# Notebook: an antibody Fv on a helical face of a Peronosporaceae polyprotein

An asparagine sits near the end of a target helix, just before the chain runs into a loop, and both chains of the antibody reach for it. It offers polar groups where much of the surrounding surface offers either charge or grease. The target is a polyprotein from Peronosporaceae, possibly one domain of it. The binder is an antibody Fv, made of a heavy-chain (VH) and a light-chain (VL) variable domain.

Target: MTPRLHEFKMDAGTAMAKHLNAFDELVVGIQKLGEPVDEARQLVVLLNSLPAEYELISSIIENAKDITLTEVKEKLLKECERL

Starting design: VH: QVQLVESGPGRVKPSQTLSLTCTVSGDSISDYYSTWNWIRQPAGKELEWIGRIYGGGRTRYNPSLKSRVTISVDRSKNEFSLTLNSVTAADTAVYFCGRAYRSNYFDYWGQGTLVTVSS VL: AIQMTQSPSTLSASVGDRVTITCRASQDILQYLAWYQQKPGKAPKLLIYDASTLQSGVPTRFSGSGSGTEFTLTISSLQPDDFASYYCQQYLLHSTFGRGTKVEIK

Modelled complex:
Amino acid sequence: MTPRLHEFKMDAGTAMAKHLNAFDELVVGIQKLGEPVDEARQLVVLLNSLPAEYELISSIIENAKDITLTEVKEKLLKECERL
Amino acid sequence: QVQLVESGPGRVKPSQTLSLTCTVSGDSISDYYSTWNWIRQPAGKELEWIGRIYGGGRTRYNPSLKSRVTISVDRSKNEFSLTLNSVTAADTAVYFCGRAYRSNYFDYWGQGTLVTVSS
Amino acid sequence: AIQMTQSPSTLSASVGDRVTITCRASQDILQYLAWYQQKPGKAPKLLIYDASTLQSGVPTRFSGSGSGTEFTLTISSLQPDDFASYYCQQYLLHSTFGRGTKVEIK
Repeated sequence: MTPRLHEFKMDAGTAMAKHLNAFDELVVGIQKLGEPVDEARQLVVLLNSLPAEYELISSIIENAKDITLTEVKEKLLKECERL
Repeated sequence: QVQLVESGPGRVKPSQTLSLTCTVSGDSISDYYSTWNWIRQPAGKELEWIGRIYGGGRTRYNPSLKSRVTISVDRSKNEFSLTLNSVTAADTAVYFCGRAYRSNYFDYWGQGTLVTVSS
Repeated sequence: AIQMTQSPSTLSASVGDRVTITCRASQDILQYLAWYQQKPGKAPKLLIYDASTLQSGVPTRFSGSGSGTEFTLTISSLQPDDFASYYCQQYLLHSTFGRGTKVEIK
């Protein structure tokens, strides 16, 4: 697994939309190097990247058994508006 | 069928470090949807969740224990481990390892190992 | 931390009785509550998850209900195998357990 995925973190003060775009760009860049990044790995990396104020929504997402990455991104955008 | 087996010393002296290992069979420790948990139960008392490690290596700990706890994986042996520093008599308990899959409730448990903290 | 208040702490019952055990959460935990059965010297066994979903292999006399802050485990007709301790667990955040309910023979 590429060290850049493991180290990916949300910058302080960054809007969630910007963070999600940076995540998508990171994934695309890794895939251009020939390493596929499946949805399960993307989900884990994305949730691990979030600061403490997202811990509750992250736990809710972890408990949602059939949630897609698209739905996760939608929930994170809504949570950012709430915060 | 997933099986979990705890191993480690049954007795630890106060102020020393408690170390336990959970050996997993029937599932990969590296599965992204699984989390690998430590739970303990003092004699006649309630269960206490200690922490978890995710297939990707991220950890989350019980805030009351976080300063003393480390959970790690050994992917080559399909094992995960608990380290609890600076133990006291209050850490005497049966220690369980547990699996959660796409959720944070525990569908598989080890049979538990008693750890006694005493001089 | 989310506290779980479980009641009663001990319950005496006879085979055939309807048994009800309650857990109350200190804050809204949605449906993220599980129930476990534990016999002396054994690991807990999962009975119910997501408040009301029966785990595979668990007898249908066990049922769970509730959401938010108040949850109930019901055994519709107690069997000899059901004399045990029962625990609830919230898993919304940092998993915490109730103190348990011992169901013992009357």

Numbering is sequential along each chain, not an antibody scheme. The structures are modelled, and every effect on binding reported here comes from a computed judgement of the interface, not from an experiment.

The asparagine is target Asn63. In the starting model, VH Ser103 and VL Tyr91 were among the residues that held it. Nearby, VH Asn104 and Tyr54 hydrogen-bonded to target Glu62, while VL Asp50 formed a salt bridge with target Lys65. VL Leu30 and Leu92 covered target Ile60. Further along, VH Tyr32 and Tyr33 lay over target Ala40, with Tyr32 also reaching Met1, Arg41 and Val44. Each trial below was built on the current lead, which at first was the starting design.

## Trial 1: VH S103E + VL H94N

It was the S103E + H94N variant whose binding was assessed here, and that binding was predicted to be far weaker than the current lead's. Ser103, in CDR-H3, had hydrogen-bonded to target Asn63, and His94, in CDR-L3, to target Glu55. The model gave no trustworthy placement for either replacement, so new contacts cannot be read. One plausible factor is that Glu103 brought negative charge close to target Glu62. The lead stayed unchanged.

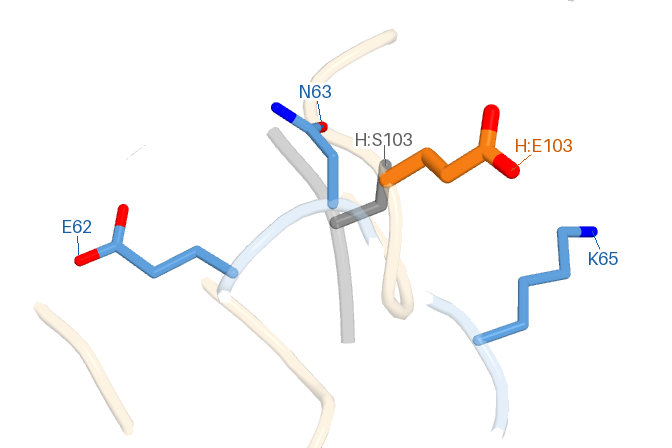
VH S103E near target Glu62, Asn63 and Lys65, with the old side chain in gray, the new one in orange and the target's residues in blue. These views use one predicted model apiece and draw its polar contacts as dashes; the text goes by what most predictions agree on, which may be fewer bonds.

## Trial 2: VH Y32E + VH Y105H

When Y32E + Y105H went into the binder, predicted affinity for the target fell. Tyr32, in CDR-H1, had touched target Met1, Ala40, Arg41 and Val44, with a hydrogen bond to Arg41. Glu32 made a salt bridge with Arg41 but lost the other three neighbors. In CDR-H3, His105 lost Tyr105's contact and hydrogen bond with target Lys65. The new salt bridge probably did not repay the lost surface contact. The lead stood.

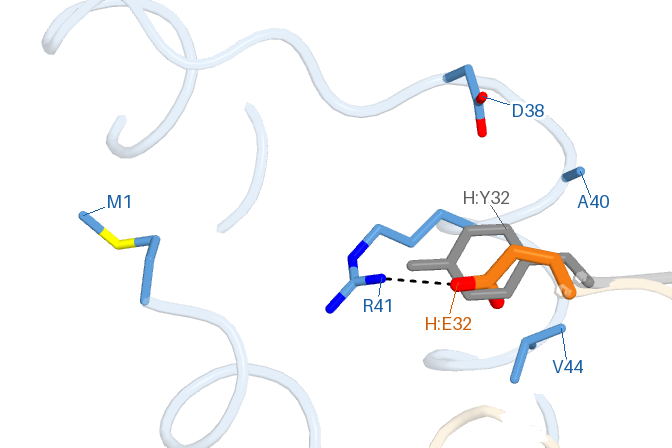
VH Y32E beside target Met1, Asp38, Ala40, Arg41 and Val44.

## Trial 3: VH Y32F + VH T35S

Once Y32F + T35S was made, the predicted interaction with the target was weakened. Phe32 kept its contact with target Ala40 and Val44 but lost Met1 and Arg41, including the hydrogen bond. Residue 35, also in CDR-H1, had no steady target contact before or after. Elsewhere, VH Arg58 gained a salt bridge with target Glu62, while VH Asn104 lost its hydrogen bond to the same residue. Losing the tyrosine hydroxyl may have mattered, since phenylalanine cannot form that hydrogen bond. The lead was kept.

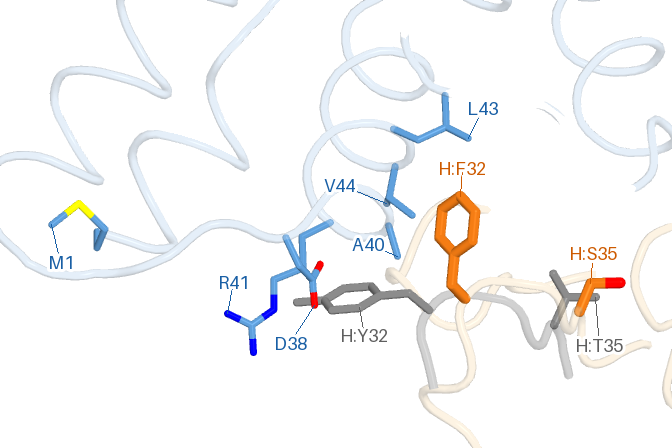
VH Y32F and T35S with target Met1, Asp38, Ala40, Arg41, Leu43 and Val44.

## Trial 4: VH Y33H + VL Y32K

With Y33H + Y32K made, binding to the target was likely to be much poorer. VH Tyr33, in CDR-H1, had rested on target Ala40; VL Tyr32, in CDR-L1, had rested on target Asn63. Neither His33 nor Lys32 could be placed with confidence. Both edits replaced a large aromatic side chain with a more polar one, but without a reliable model the contacts cannot explain the size of the drop or divide the blame. Neither edit was carried forward.

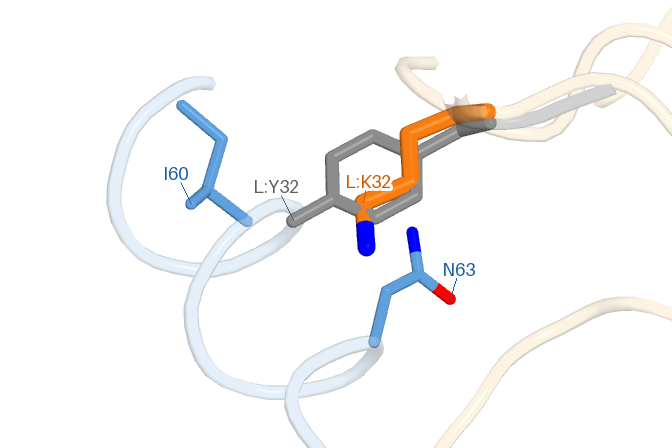
VL Y32K near target Ile60 and Asn63.

## Trial 5: VH Y32L + VL Y32D

It was the Y32L + Y32D variant whose binding was assessed next, and that binding was predicted to be weaker than the current lead's. VH Leu32 held on to target Arg41 alone, without the hydrogen bond. VL Asp32 still touched target Asn63 and gained a hydrogen bond to it. Away from the edits, VH Tyr105 lost its hydrogen bond to target Lys65, and VL Leu30 its contact with target Ile60. The smaller VH side chain probably covered less surface, though the pair leaves its own share unknown. The lead did not change.

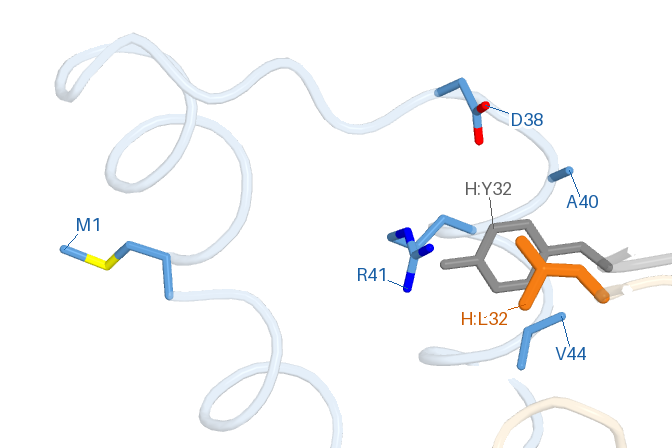
VH Y32L near target Met1, Asp38, Ala40, Arg41 and Val44.

## Trial 6: VH Y33R + VL L93M

When Y33R + L93M went into the binder, predicted affinity for the target fell. VH Arg33 lost Tyr33's contact with target Ala40 and found no steady replacement. VL Met93, in CDR-L3, kept target Glu55 and added Leu56. VH Tyr32 now hydrogen-bonded to target Asp38 instead of Arg41. A positive side chain at VH 33 was probably a poor match for a surface that already carries Arg41. The lead remained as it was.

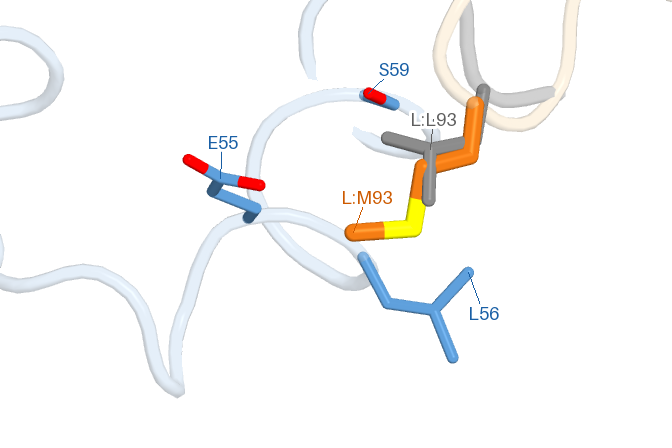
VL L93M with target Glu55, Leu56 and Ser59.

## Trial 7: VH R58V + VL Y91F

Once R58V + Y91F was made, the predicted interaction with the target was about the same as in the current lead. VH Arg58, in CDR-H2, had touched and hydrogen-bonded to target Asn48; Val58 kept only the touch. VH Arg60 picked up a hydrogen bond to Asn48. VL Phe91 still lay against target Asn63, without the backbone hydrogen bond made by Tyr91. VH Ser103 also lost its hydrogen bond to Asn63, while VH Asn104 gained one to target Ser59. These exchanges may have roughly cancelled. The edits were not carried forward.

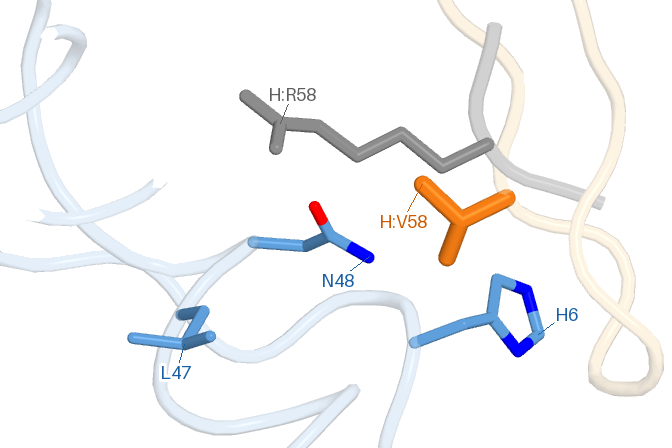
VH R58V near target His6, Leu47 and Asn48.

## Trial 8: VH G56L + VL Q31K

With G56L + Q31K made, binding to the target was likely to be better. VH Gly56, in CDR-H2, had only grazed target His6. Leu56 reached His6, Val44, Val45 and Asn48. VL residue 31, in CDR-L1, had no steady target contact as glutamine or lysine. The gain came despite the loss of VH Tyr32's contact with target Ala40 and VH Tyr105's hydrogen bond to Lys65. New nonpolar contact with the two valines is a likely contributor. G56L + Q31K became the current lead, and both edits were carried forward.

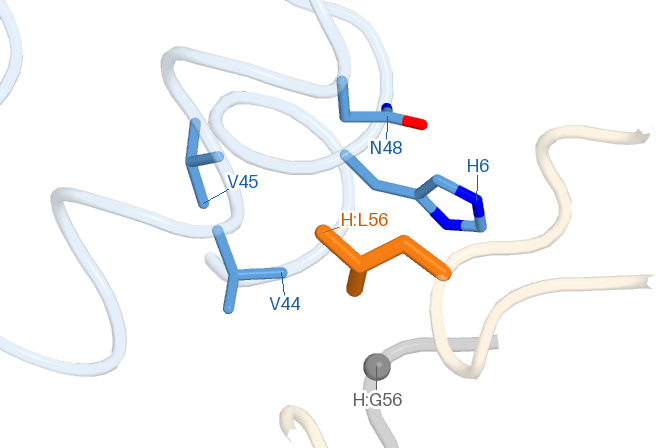
VH G56L with target His6, Val44, Val45 and Asn48.

## Trial 9: VL D50Y + VL L92I

It was the D50Y + L92I variant whose binding was assessed against this new lead, and that binding was predicted to be weaker. VL Asp50, in CDR-L2, had formed a salt bridge with target Lys65; Tyr50 had no steady contact. In CDR-L3, Ile92 kept Leu92's contacts with target Leu56 and Ile60 and its backbone hydrogen bond to Ser59. The lost charge pairing is the clearest candidate for the drop, although the edits were not tested apart. The lead held its place.

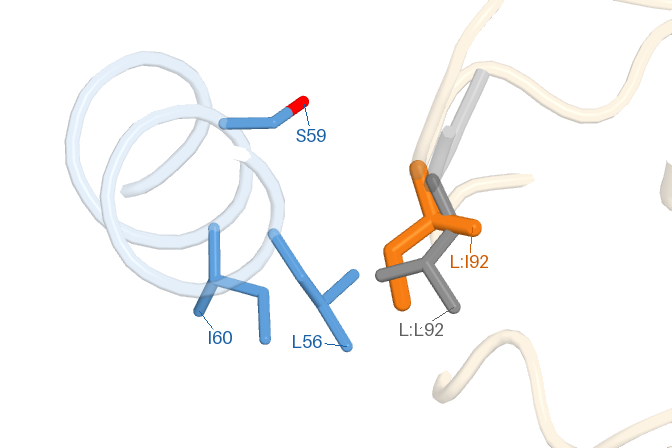
VL L92I beside target Leu56, Ser59 and Ile60.

## Trial 10: VH Y32T + VL L93H

When Y32T + L93H went into the binder, predicted affinity for the target fell. In this lead VH Tyr32 touched target Arg41 and Val44; Thr32 touched only Val44. VL His93 kept Leu93's contacts with target Glu55 and Leu56. Around them, VH Arg60 lost a salt bridge with Glu55, and VL His94 lost contact with the same residue. The small threonine probably left part of the surface less well covered. Neither edit was kept.

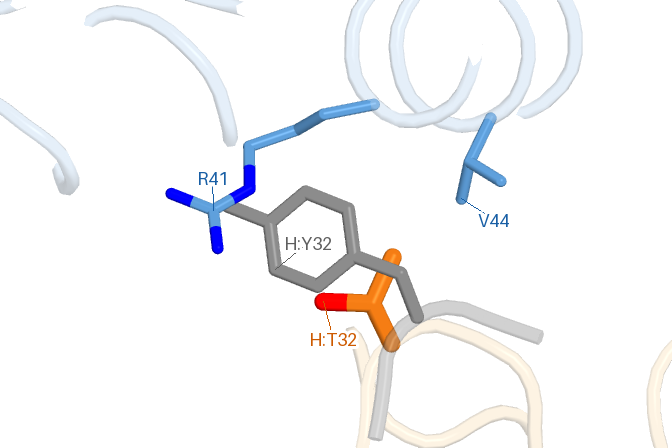
VH Y32T near target Arg41 and Val44.

## Trial 11: VH Y32E + VH N104Y

Once Y32E + N104Y was made, the predicted interaction with the target was severely undermined. VH Glu32 only grazed target Ala40 and, this time, formed no salt bridge with Arg41. In CDR-H3, Tyr104 kept Asn104's hydrogen bonds to target Glu62 and Asn63 and added broader contact with both. VL His94 lost its hold on target Glu55. Extra contact at VH 104 evidently did not rescue the pair, and the contacts do not fully explain so large a drop. The lead stayed.

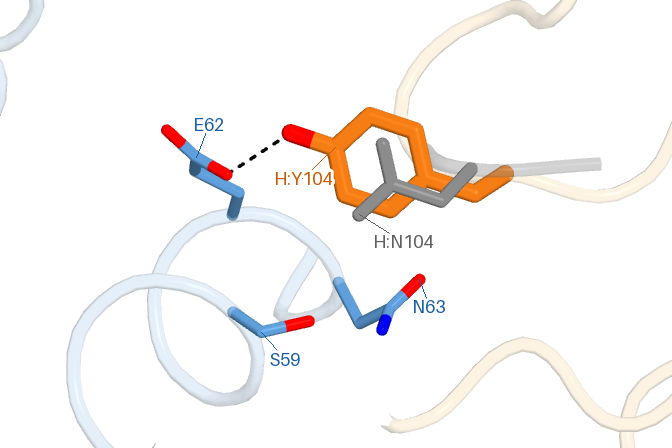
VH N104Y with target Ser59, Glu62 and Asn63.

## Trial 12: VH Y54W + VL L93R

With Y54W + L93R made, binding to the target was likely to be poorer. VH Trp54, in CDR-H2, still covered target Glu62 but lost Tyr54's hydrogen bond to it. VL Arg93 merely brushed target Glu55 and Leu56, where Leu93 had made fuller contact. VH Leu56 also lost Val44 and Val45. Arginine's charge could in principle have suited Glu55, but no salt bridge appeared, so the weaker contact may have counted for more. The lead was unchanged.

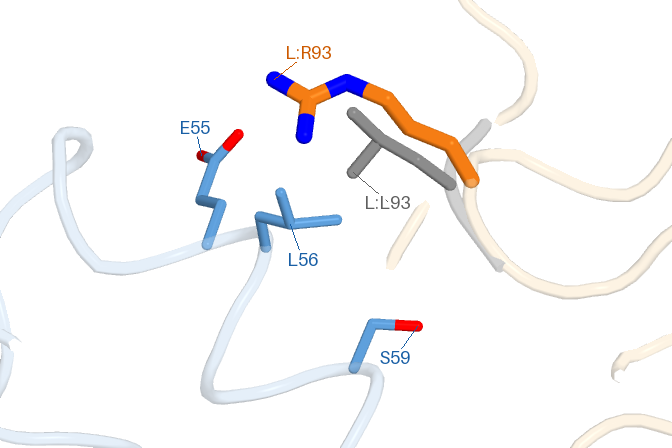
VL L93R near target Glu55, Leu56 and Ser59.

## Trial 13: VH Y33L + VH G55A

It was the Y33L + G55A variant whose binding was assessed next, and that binding was predicted to be stronger than the current lead's. VH Leu33 touched target Ala40 and Val44 only lightly, where Tyr33 had made fuller contact with Ala40. Residue 55, in CDR-H2, had no steady target contact before or after. The clearer gains lay in CDR-H3: Asn104 added contact and a hydrogen bond with target Asn63, and Tyr105 hydrogen-bonded to Lys65. How the edits led to those gains is not evident from the contacts. Both joined G56L + Q31K in the lead.

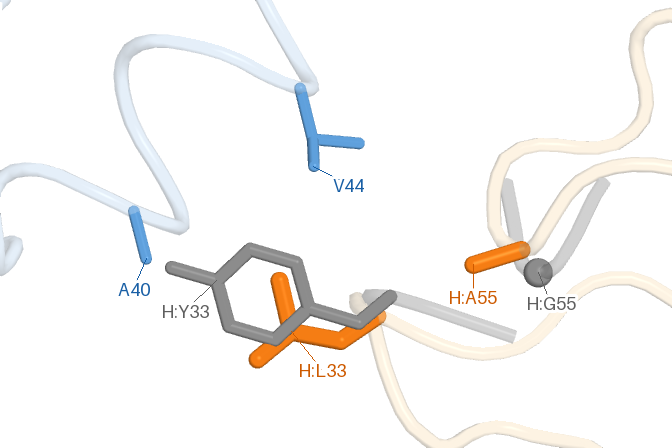
VH Y33L and G55A near target Ala40 and Val44.

## Trial 14: VH Y32F + VH L56Y

When Y32F + L56Y went into the binder, predicted affinity for the target fell. VH Phe32 touched target Ala40, Arg41 and Val44, more than Tyr32 did in this lead. VH Tyr56 kept His6 and Val44 but lost Leu56's contacts with Val45 and Asn48. The bulkier, more polar tyrosine may have suited the valines less well, though the paired edits leave that open. Leu56 was retained.

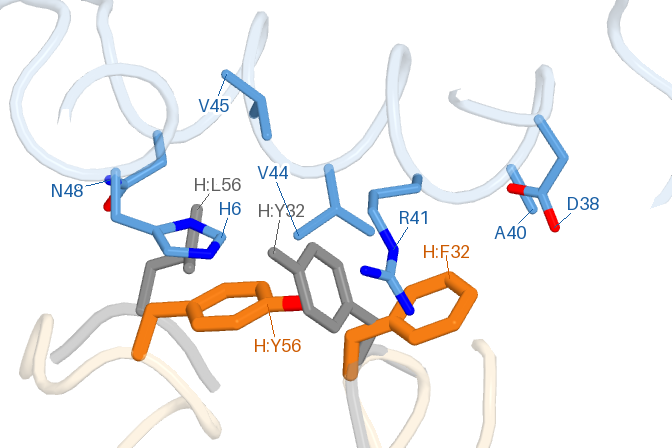
VH L56Y and Y32F with target His6, Asp38, Ala40, Arg41, Val44, Val45 and Asn48.

## Trial 15: VL L30V + VL Y32L

Once L30V + Y32L was made, the predicted interaction with the target was weakened. Both edits lay in CDR-L1. Val30 lost Leu30's contact with target Ile60. Leu32 still touched Asn63 but lost Ile60, along with the hydrogen bond that Tyr32's side chain had made to Ile60's backbone. Leucine has no hydroxyl to make that bond, a likely part of the cost. The lead was kept.

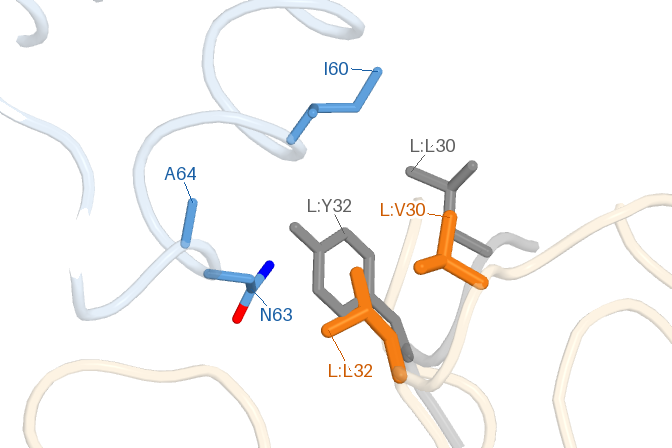
VL Y32L and L30V near target Ile60, Asn63 and Ala64.

## Trial 16: VH R58E + VL L30F

With R58E + L30F made, binding to the target was likely to be much poorer. VH Arg58 had hydrogen-bonded to the backbone of target Leu47, Asn48 and Leu50, while lying near the like-charged Lys9. Glu58 kept only contact with Asn48. VL Phe30 just grazed target Ile60. Opposite charge near Lys9 did not rescue the pair, and Val58 had earlier lost a hydrogen bond without a clear predicted penalty, so the contacts leave the size of this drop unexplained. Neither edit advanced.

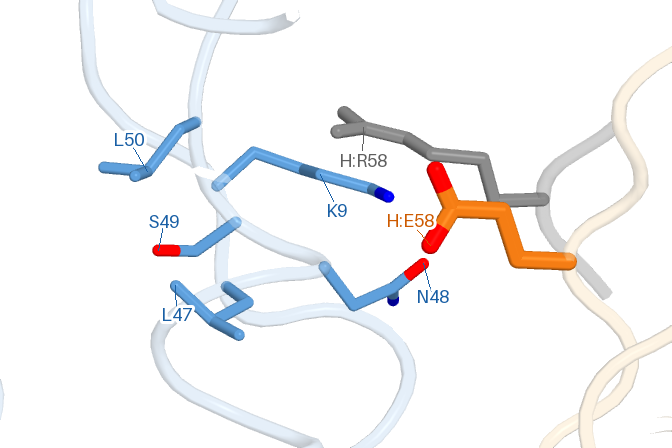
VH R58E near target Lys9, Leu47, Asn48, Ser49 and Leu50.

## Trial 17: VH R102K + VH Y105L

It was the R102K + Y105L variant whose binding was assessed here, and that binding was predicted to be weaker than the current lead's. Both edits fell in CDR-H3. Arg102 had only grazed target Glu62, Asn63 and Lys65; Lys102 grazed Glu62 alone. Leu105 lost Tyr105's contact and hydrogen bond with Lys65. VH Ser103 also let go of Asn63. Leucine cannot replace the tyrosine's polar contact, which may explain part of the loss. The lead stood.

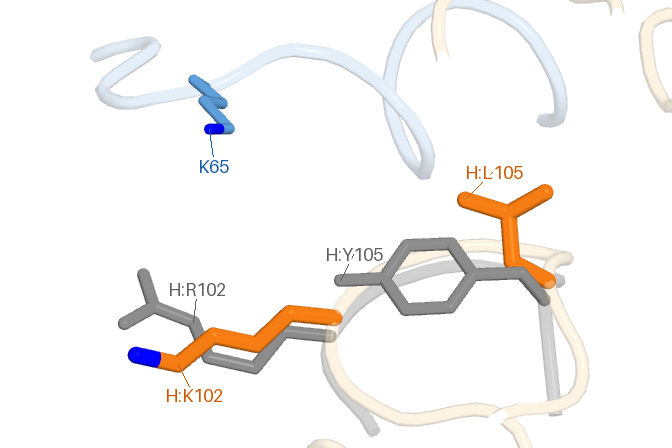
VH R102K and Y105L beside target Lys65.

## Trial 18: VH Y32L + VH R58L

When Y32L + R58L went into the binder, predicted affinity for the target rose. VH Leu32 kept Tyr32's contact with target Arg41, and VH Asp31 now formed a salt bridge with that arginine. Leu58 still touched Asn48, but without Arg58's backbone hydrogen bonds or its closeness to Lys9. VH Leu33 gained Arg41, and VH Tyr54 gained Asn48. Removing like charge near Lys9 and gaining the Asp31 pairing may both have helped. The two edits joined the lead.

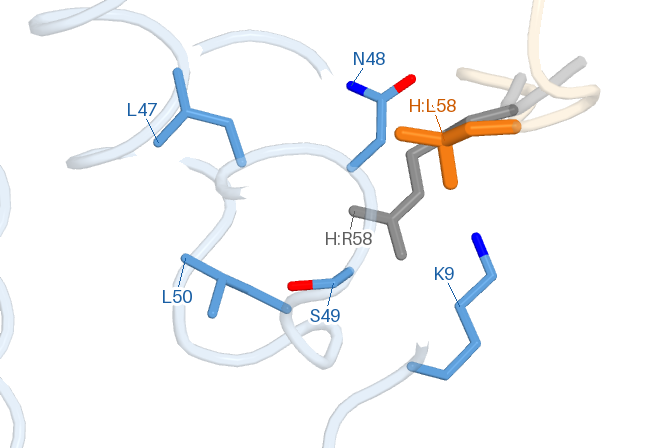
VH R58L near target Lys9, Leu47, Asn48, Ser49 and Leu50.

## The design that came out ahead

The last lead was the overall best, with predicted binding far stronger than the starting design's. It carried VH Y32L + Y33L + G55A + G56L + R58L and VL Q31K.

Final design: VH: QVQLVESGPGRVKPSQTLSLTCTVSGDSISDLLSTWNWIRQPAGKELEWIGRIYALGLTRYNPSLKSRVTISVDRSKNEFSLTLNSVTAADTAVYFCGRAYRSNYFDYWGQGTLVTVSS VL: AIQMTQSPSTLSASVGDRVTITCRASQDILKYLAWYQQKPGKAPKLLIYDASTLQSGVPTRFSGSGSGTEFTLTISSLQPDDFASYYCQQYLLHSTFGRGTKVEIK

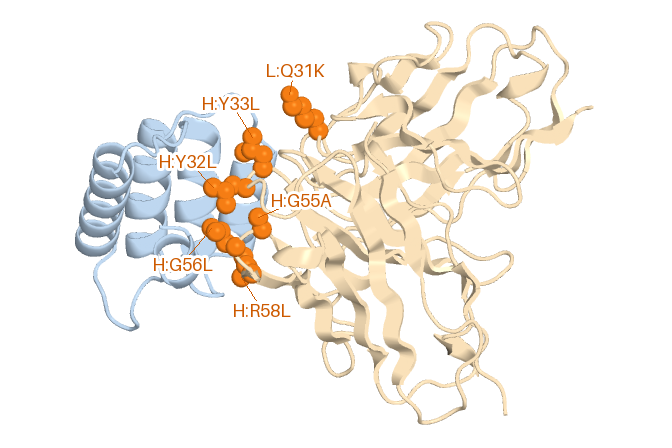
The whole final complex, with the target in pale blue, the binder in pale orange and the side chains that differ from the start as orange spheres.

## What this target wants from a binder

The predictions favored a nonpolar VH patch beside target Ala40, Arg41, Val44, Val45 and Asn48. Leucine at VH 56 appeared in an improved pair, and its replacement by tyrosine in a poorer one. Leucine at VH 33 also came with a gain, whereas histidine and arginine came with losses. At VH 58, leucine fared well, valine held even and glutamate fared badly, always alongside another edit. VH 32 depended on context: leucine lost in one pair and gained in another, while glutamate, phenylalanine and threonine never improved a lead.

Around target Asn63, the predictions favored polar partners: VH Ser103 and Asn104, with VL Tyr32 and the backbone of VL Tyr91. Aspartate at VL 50 suited target Lys65, and VH Tyr54 suited Glu62 through both contact and a hydrogen bond. VL Leu30, Leu92 and Leu93 served the stretch from Glu55 to Ile60, and no substitute tried there improved a lead.

What to avoid is glutamate at VH 32, 58 or 103, arginine at VH 33, and the loss of VL Asp50's charge. Because every trial changed two residues, these remain leanings for single positions, not proven rules.